# Interface changes in a minibinder against a nucleoside triphosphate pyrophosphohydrolase

The target was a nucleoside triphosphate pyrophosphohydrolase from unclassified Caudoviricetes.

Target sequence: MNRESKLIQIANYYGKEPQLRQTQEELAELILAISKTVRNDLHFQENFVEEVADVEIMLEQLKLFMTDSELNHLEFIKEAKIARQLERIEREKARKISQYEIEKFWGEK

Starting binder sequence: PDIELIERLEDAIEKALARARHARREEGDLELMDRYMAQVARGVALLIAAHQGRADRPASEDFFREVA

The two are predicted to dock like this:
Amino acid sequence: MNRESKLIQIANYYGKEPQLRQTQEELAELILAISKTVRNDLHFQENFVEEVADVEIMLEQLKLFMTDSELNHLEFIKEAKIARQLERIEREKARKISQYEIEKFWGEK
Amino acid sequence: PDIELIERLEDAIEKALARARHARREEGDLELMDRYMAQVARGVALLIAAHQGRADRPASEDFFREVA
Repeated sequence: MNRESKLIQIANYYGKEPQLRQTQEELAELILAISKTVRNDLHFQENFVEEVADVEIMLEQLKLFMTDSELNHLEFIKEAKIARQLERIEREKARKISQYEIEKFWGEK
Repeated sequence: PDIELIERLEDAIEKALARARHARREEGDLELMDRYMAQVARGVALLIAAHQGRADRPASEDFFREVA
């Protein structure tokens, strides 16, 4: 049985609501793992990888409850958000350059 | 950042989350689970603010009492 079939079996056994509620729990666990990482010099702590895996599994299961139209829309949104973030980075770089040029111009005092 | 406050918030959130999980898994009590998950959400907001240098100590102390 491949991974998708196994996840479908699990999701169908429990149903949509239990899987959504478990997803809330796993997201909270990942938030805690991130907090521990941040306060420990960005070193991943003991359970970090496990909490990432738990969330990834739950997101895969949530996608099984989506229609093909919703899945296509999801992919479109992901691509758009990535592009928007890259554009934001380019704008931030341009502002830094302009700030540097302003500071360079005025720094001759 | 206030590392001691952050650790206390982490511990309190973990307690509330364990109670939510127990309510769902062992008791099938979704209303009780929802109440504990609301505590988790409040704790998470406090935790994020603490990491950002915007700790709210009065609200955090209220949260600790609520979870106790």

Each effect reflects a model's rating of the predicted interface, so structures and outcomes alike were computed, not measured.

## Binder positions facing the target's charged residues

The first trial, Glu14Ala, left the binder predicted to be on par with the starting design, which remained the incumbent. In binder helix 1, Glu14 had rested against target Leu32 and formed a salt bridge with target Lys36, whereas alanine only grazed Leu32. The bridge apparently offered little net benefit.

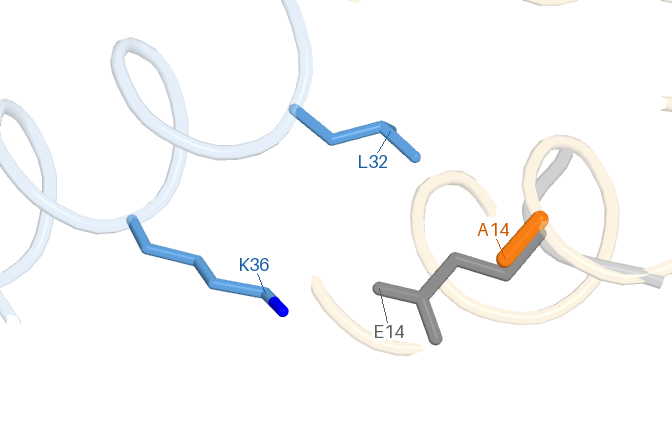
Glu14Ala beside target Leu32 and Lys36, with the old side chain gray, the new one orange and target residues blue. Each close-up shows one of several predicted models, with close polar atoms joined by dashes; the text goes by what most predictions agree on, which may be fewer bonds.

The Glu10Phe and Leu30Phe variant showed far poorer predicted binding and could not be placed reliably on the target. Glu10 in helix 1 had contacted target Leu32 and Lys36, hydrogen-bonded to Ser35 and paired with Arg39, while Leu30 in helix 2 had touched target Arg21. Phenylalanine cannot replace the glutamate's polar bonds, although either change could have caused the loss.

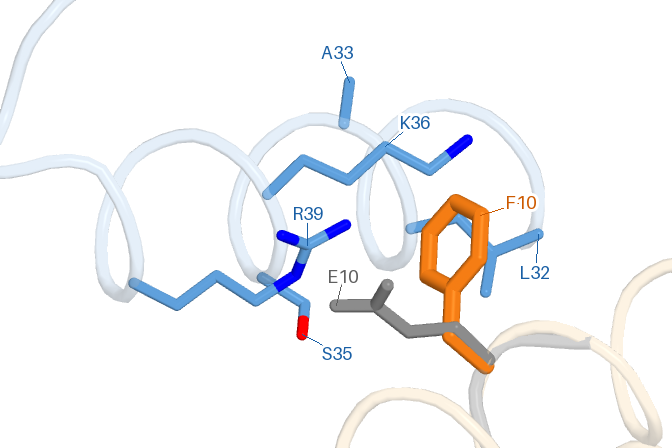
Glu10Phe, laid onto the earlier design's pose, with target Leu32, Ala33, Ser35, Lys36 and Arg39.

With Arg25Gln and Leu47Val, the binder was predicted to hold the target less firmly, and its position became uncertain. The first change removed the helix 1 charge that had paired with target Glu25. The second shortened a helix 2 side chain that had reached target Ser35.

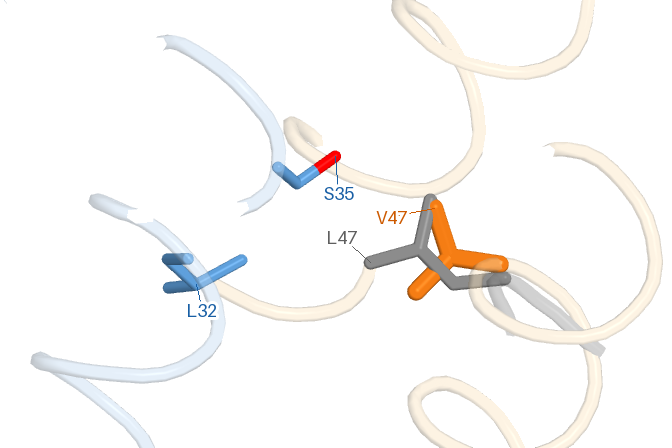
Leu47Val near target Leu32 and Ser35.

The next changes, Glu7Arg and Leu30Gln, tightened the predicted hold, and both were carried forward. Position 7 in helix 1 traded its salt bridge with target Arg39 for a glancing contact, Gln30 still lay against target Arg21, and binder Met33 lost contact with target Glu25. These contacts did not explain the gain, though glutamine may suit the charged surroundings better than leucine.

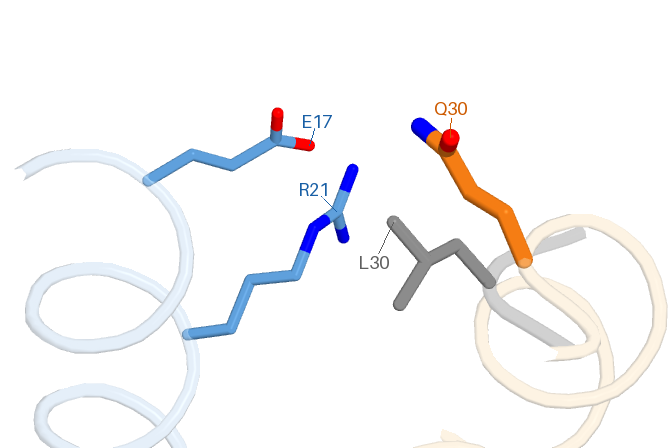
Leu30Gln with target Glu17 and Arg21.

## Around target Ser35

Glu10Asp with His51Ala gave a binder predicted to be far looser than the incumbent, with no dependable placement. Both Glu10 and the helix 2 residue His51 had hydrogen-bonded to target Ser35. Aspartate keeps the charge with less reach and alanine has no polar side chain, so both bonds may have suffered.

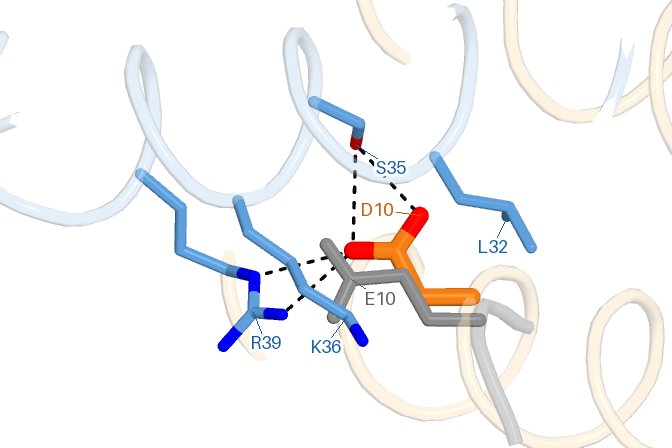
Glu10Asp with target Leu32, Ser35, Lys36 and Arg39.

The Ile13Tyr and His51Tyr variant showed poorer predicted binding. Tyr13 in helix 1 kept the contact with target Leu32 and hydrogen-bonded to the backbone of Ala28, while Tyr51 added bonds to the target backbone at Ser35 and Arg39. However, binder Leu17 lost contact with target Glu25, as did binder Leu47 with target Ser35, suggesting that the larger rings disturbed nearby packing.

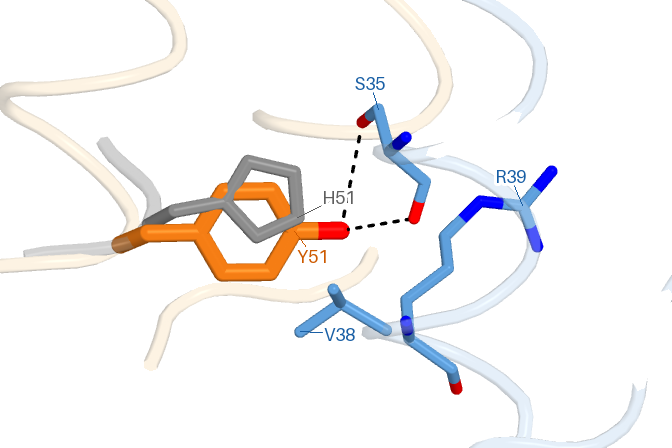
His51Tyr with target Ser35, Val38 and Arg39.

## Along the target helix from Arg21 to Arg39

With Ile3Thr and Met33Phe, the modelled binder held the target about as firmly, and neither change was kept. In helix 1, the smaller Thr3 only brushed target Arg39, on which isoleucine had rested. In helix 2, Phe33 met target Arg21 as methionine had, and Gln30 gained a hydrogen bond to that arginine.

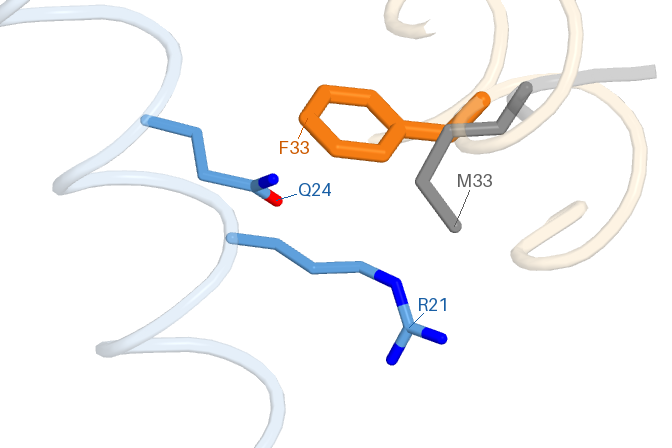
Met33Phe with target Arg21 and Gln24.

The effect of Leu17Tyr and Val40Leu was a much looser predicted hold, without a trustworthy bound structure. Leu17 in helix 1 had fitted against target Glu25, Ala28 and Glu29, and Val40 in helix 2 had just reached Ala28. Enlarging both may have overfilled the space above that alanine.

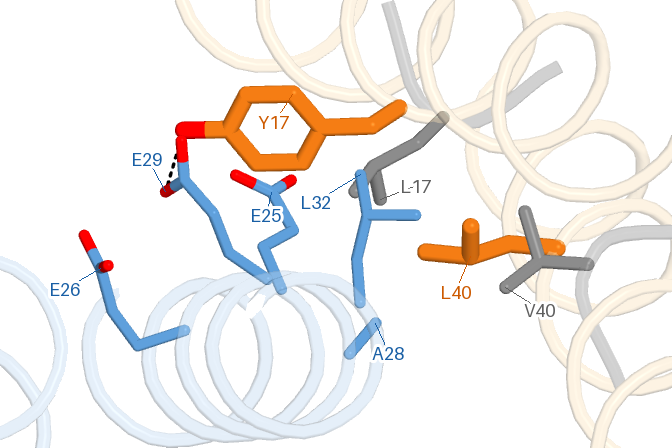
Leu17Tyr and Val40Leu with target Glu25, Glu26, Ala28, Glu29 and Leu32.

Leu17Ile alone was predicted to be on par with the incumbent and was not adopted. Isoleucine retained contact with target Ala28 and Glu29 but not Glu25. Binder Glu14 lost its bridge to target Lys36 and sat near the like-charged target Glu29. Position 17 thus seemed to tolerate different branching at the same size.

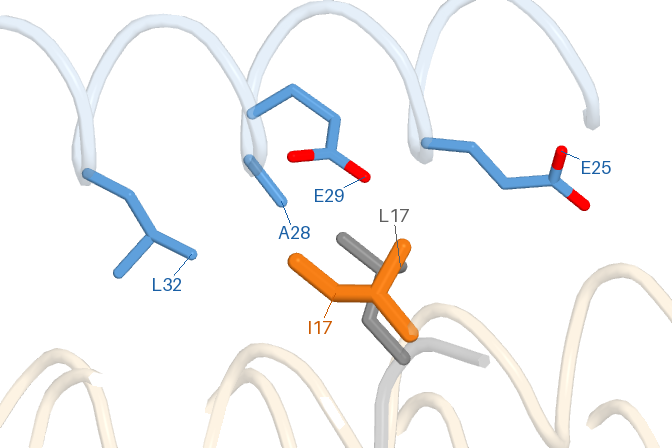
Leu17Ile with target Glu25, Ala28, Glu29 and Leu32.

The Glu10Trp variant showed poorer predicted binding and an uncertain placement. This single change isolated position 10, suggesting that a large aromatic surface could not make up for the glutamate's bonds to target Ser35 and Arg39.

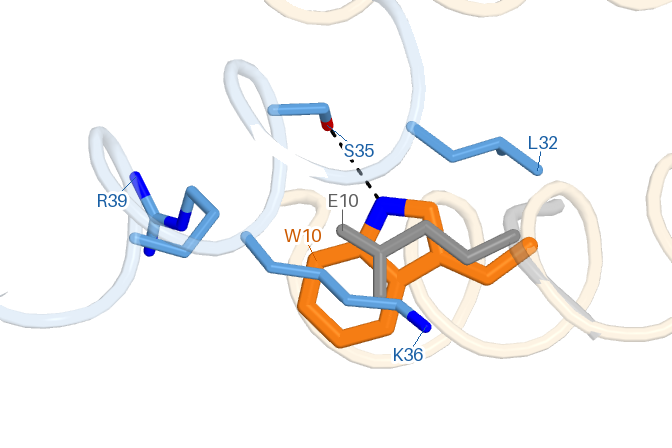
Glu10Trp with target Leu32, Ser35, Lys36 and Arg39.

With Ile13Leu and His51Glu, the modelled binder held the target less firmly. Leu13 still met target Leu32, and Glu51 kept the hydrogen bond to target Ser35 but lacked histidine's contact with Val38. Binder Val44 reached target Ala28, but binder Leu17 and Arg21 lost packing against target Glu25, as did binder Met33 against target Arg21. Preserving the hydrogen bond was apparently not enough.

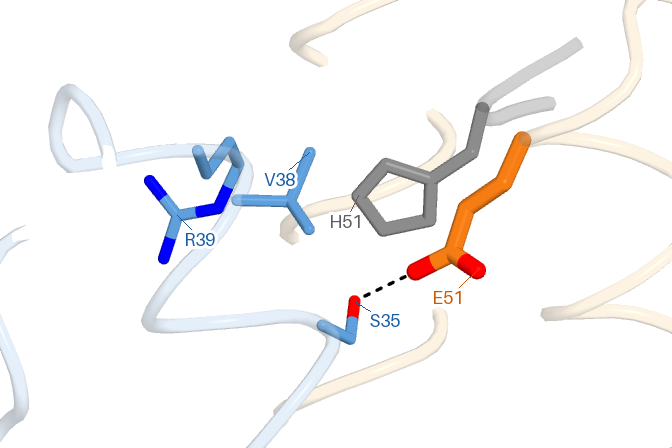
His51Glu with target Ser35, Val38 and Arg39.

The charge reversals Glu10Arg and Glu14Arg greatly loosened the predicted hold and left the binding mode unresolved. The glutamates had paired with target Arg39 and Lys36, respectively, so the arginines probably turned attraction into repulsion.

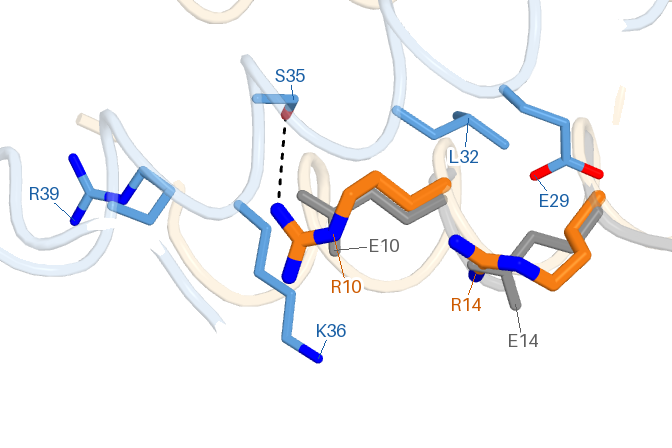
Glu10Arg and Glu14Arg with target Glu29, Leu32, Ser35, Lys36 and Arg39.

Met33Lys with Leu47Glu gave a binder expected to be looser than the incumbent, again without a reliable position. Met33 had lain against target Arg21, which could repel a lysine. Leu47 had covered target Ser35, where burying a charge could be costly.

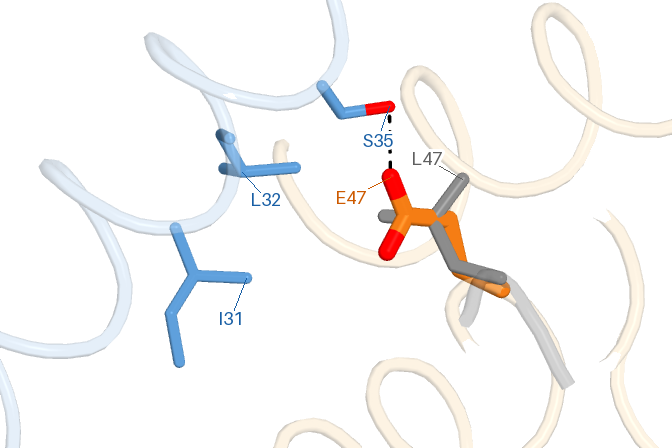
Leu47Glu with target Ile31, Leu32 and Ser35.

The Glu10Thr and Gln30Ser variant showed far poorer predicted binding, and its bound arrangement was unclear. Threonine lacks the charge to pair with target Arg39, and serine may be too short to lie along target Arg21. The trial did not separate these effects.

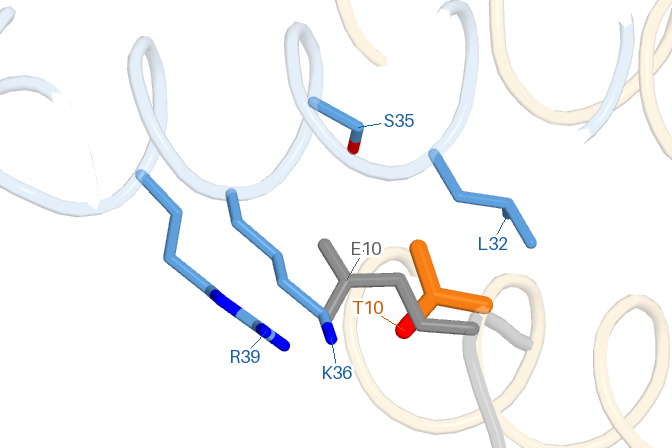
Glu10Thr with target Leu32, Ser35, Lys36 and Arg39.

## The face from target Glu17 to Leu32

With Met33Trp, the binder was predicted to hold the target more firmly, and it became the incumbent. Methionine had contacted only target Arg21, whereas tryptophan also lay against Gln24 and hydrogen-bonded to Glu25. The broad indole and its NH donor plausibly supplied what phenylalanine had not.

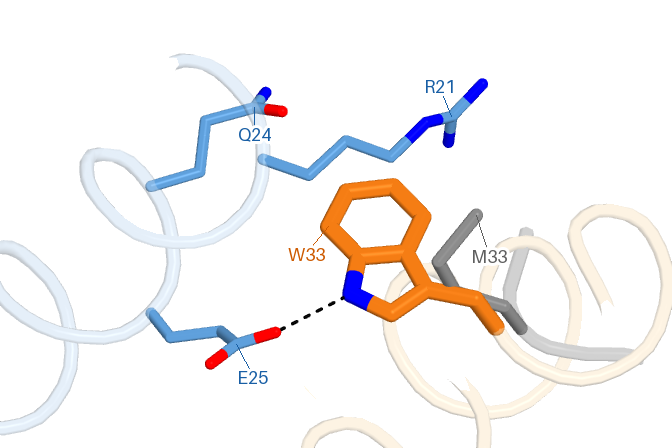
Met33Trp with target Arg21, Gln24 and Glu25.

The effect of Ile13Glu was a looser predicted hold. Glutamate still touched target Leu32, and binder Ile6 and Met37 gained contacts with target Arg39 and Glu25, respectively. The cost of setting a charge against the nonpolar leucine probably outweighed these additions.

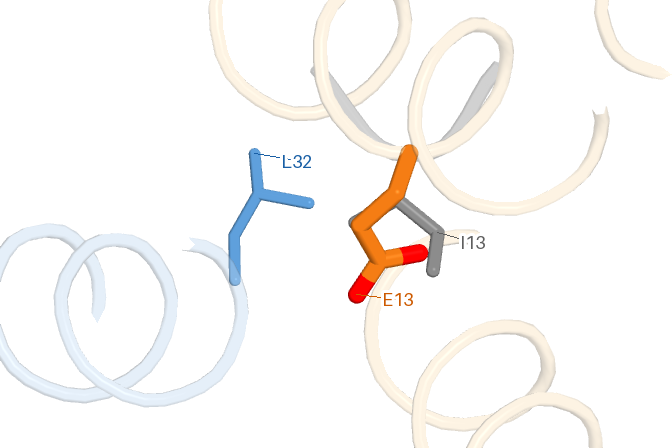
Ile13Glu beside target Leu32.

Leu17Trp was predicted to leave the binder far looser than the incumbent, and no credible placement emerged. As with the tyrosine variant, the ring was probably too large for the space leucine had filled over target Glu25, Ala28 and Glu29.

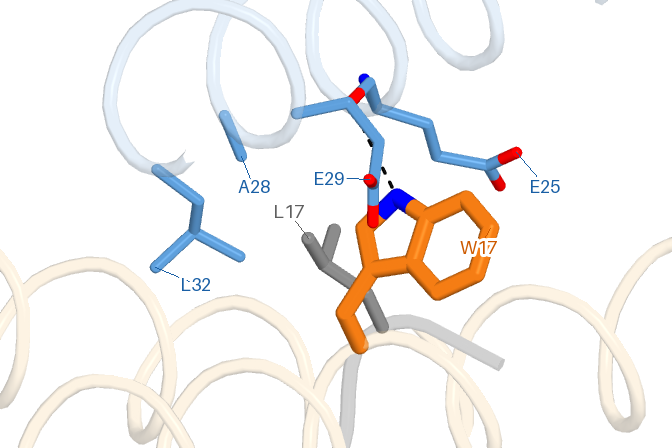
Leu17Trp with target Glu25, Ala28, Glu29 and Leu32.

The Glu14Gln and Leu17Ile variant showed better predicted binding, and both changes were kept. Gln14 stayed against target Leu32 and gave up the bridge to Lys36, but replaced a like-charge approach to Glu29 with a hydrogen bond. Ile17 again contacted target Ala28 and Glu29, while binder Arg21 regained packing against target Glu25 and binder Glu10 lost it against target Leu32. Leu17Ile had been neutral alone, which pointed toward relief of repulsion at position 14, although that test preceded Met33Trp.

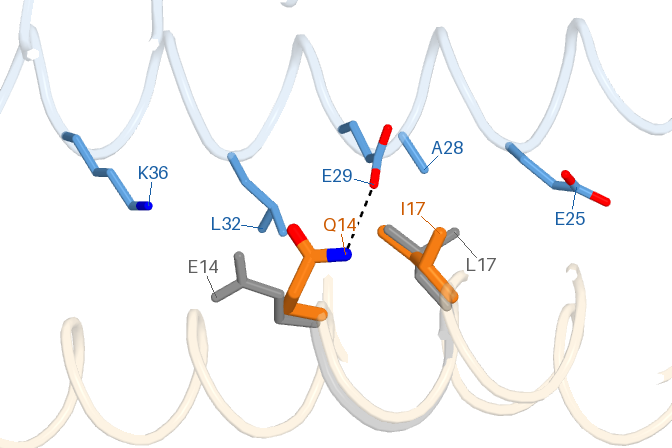
Leu17Ile and Glu14Gln with target Glu25, Ala28, Glu29, Leu32 and Lys36.

With Gln14Ala and Gln30Leu, the modelled binder held the target less firmly. Ala14 lost the hydrogen bond to target Glu29 and scarcely reached Leu32, while Leu30 stayed against target Arg21 but lost the bond to target Glu17. Binder Glu10 also lost contact with target Lys36. One or both amides therefore appeared to matter.

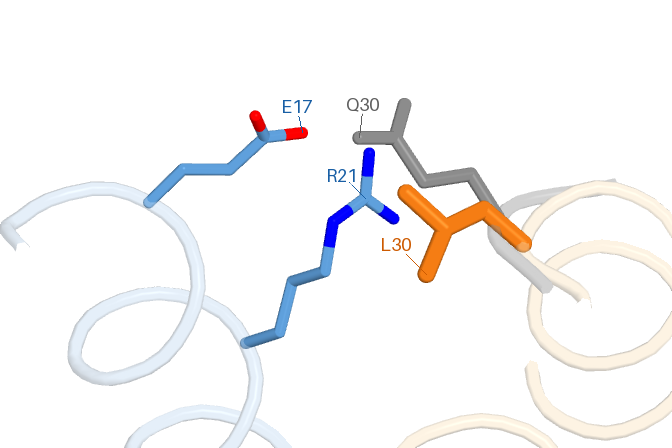
Gln30Leu with target Glu17 and Arg21.

## The whole interface

The best design carried Glu7Arg, Glu14Gln, Leu17Ile, Leu30Gln and Met33Trp. It was predicted to bind far better than the starting design, and its interface was modelled with confidence.

Final binder sequence: PDIELIRRLEDAIQKAIARARHARREEGDQELWDRYMAQVARGVALLIAAHQGRADRPASEDFFREVA

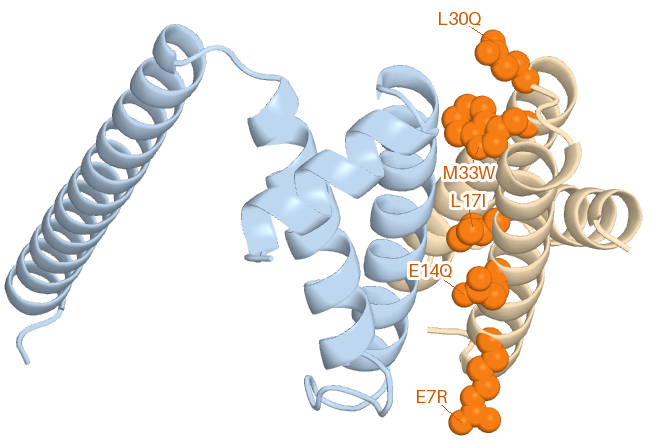
The final complex, with the target pale blue, the binder pale orange and side chains that differ from the start as orange spheres.

The predictions favored glutamate at binder position 10, bonded to target Ser35 and Arg39, since every variant that replaced it fared worse. They also supported keeping binder His51 and Leu47 against target Ser35, although these were changed only alongside other positions. In the middle of the site, they favored medium-sized aliphatic side chains: Ile13 against target Leu32, and leucine or isoleucine at position 17 over target Ala28.

Near the target's acidic residues, the predictions favored neutral hydrogen-bond donors, with binder Gln14 facing target Glu29, Gln30 facing Glu17 and Trp33 facing Glu25. Binder Arg21, Arg24 and Asp34 supplied salt bridges but were never varied, and Arg7, close to the like-charged target Arg39, had no separately demonstrated benefit. The predictions argued against aromatic bulk at position 17, a negative charge at position 13, and arginines placed together at positions 10 and 14.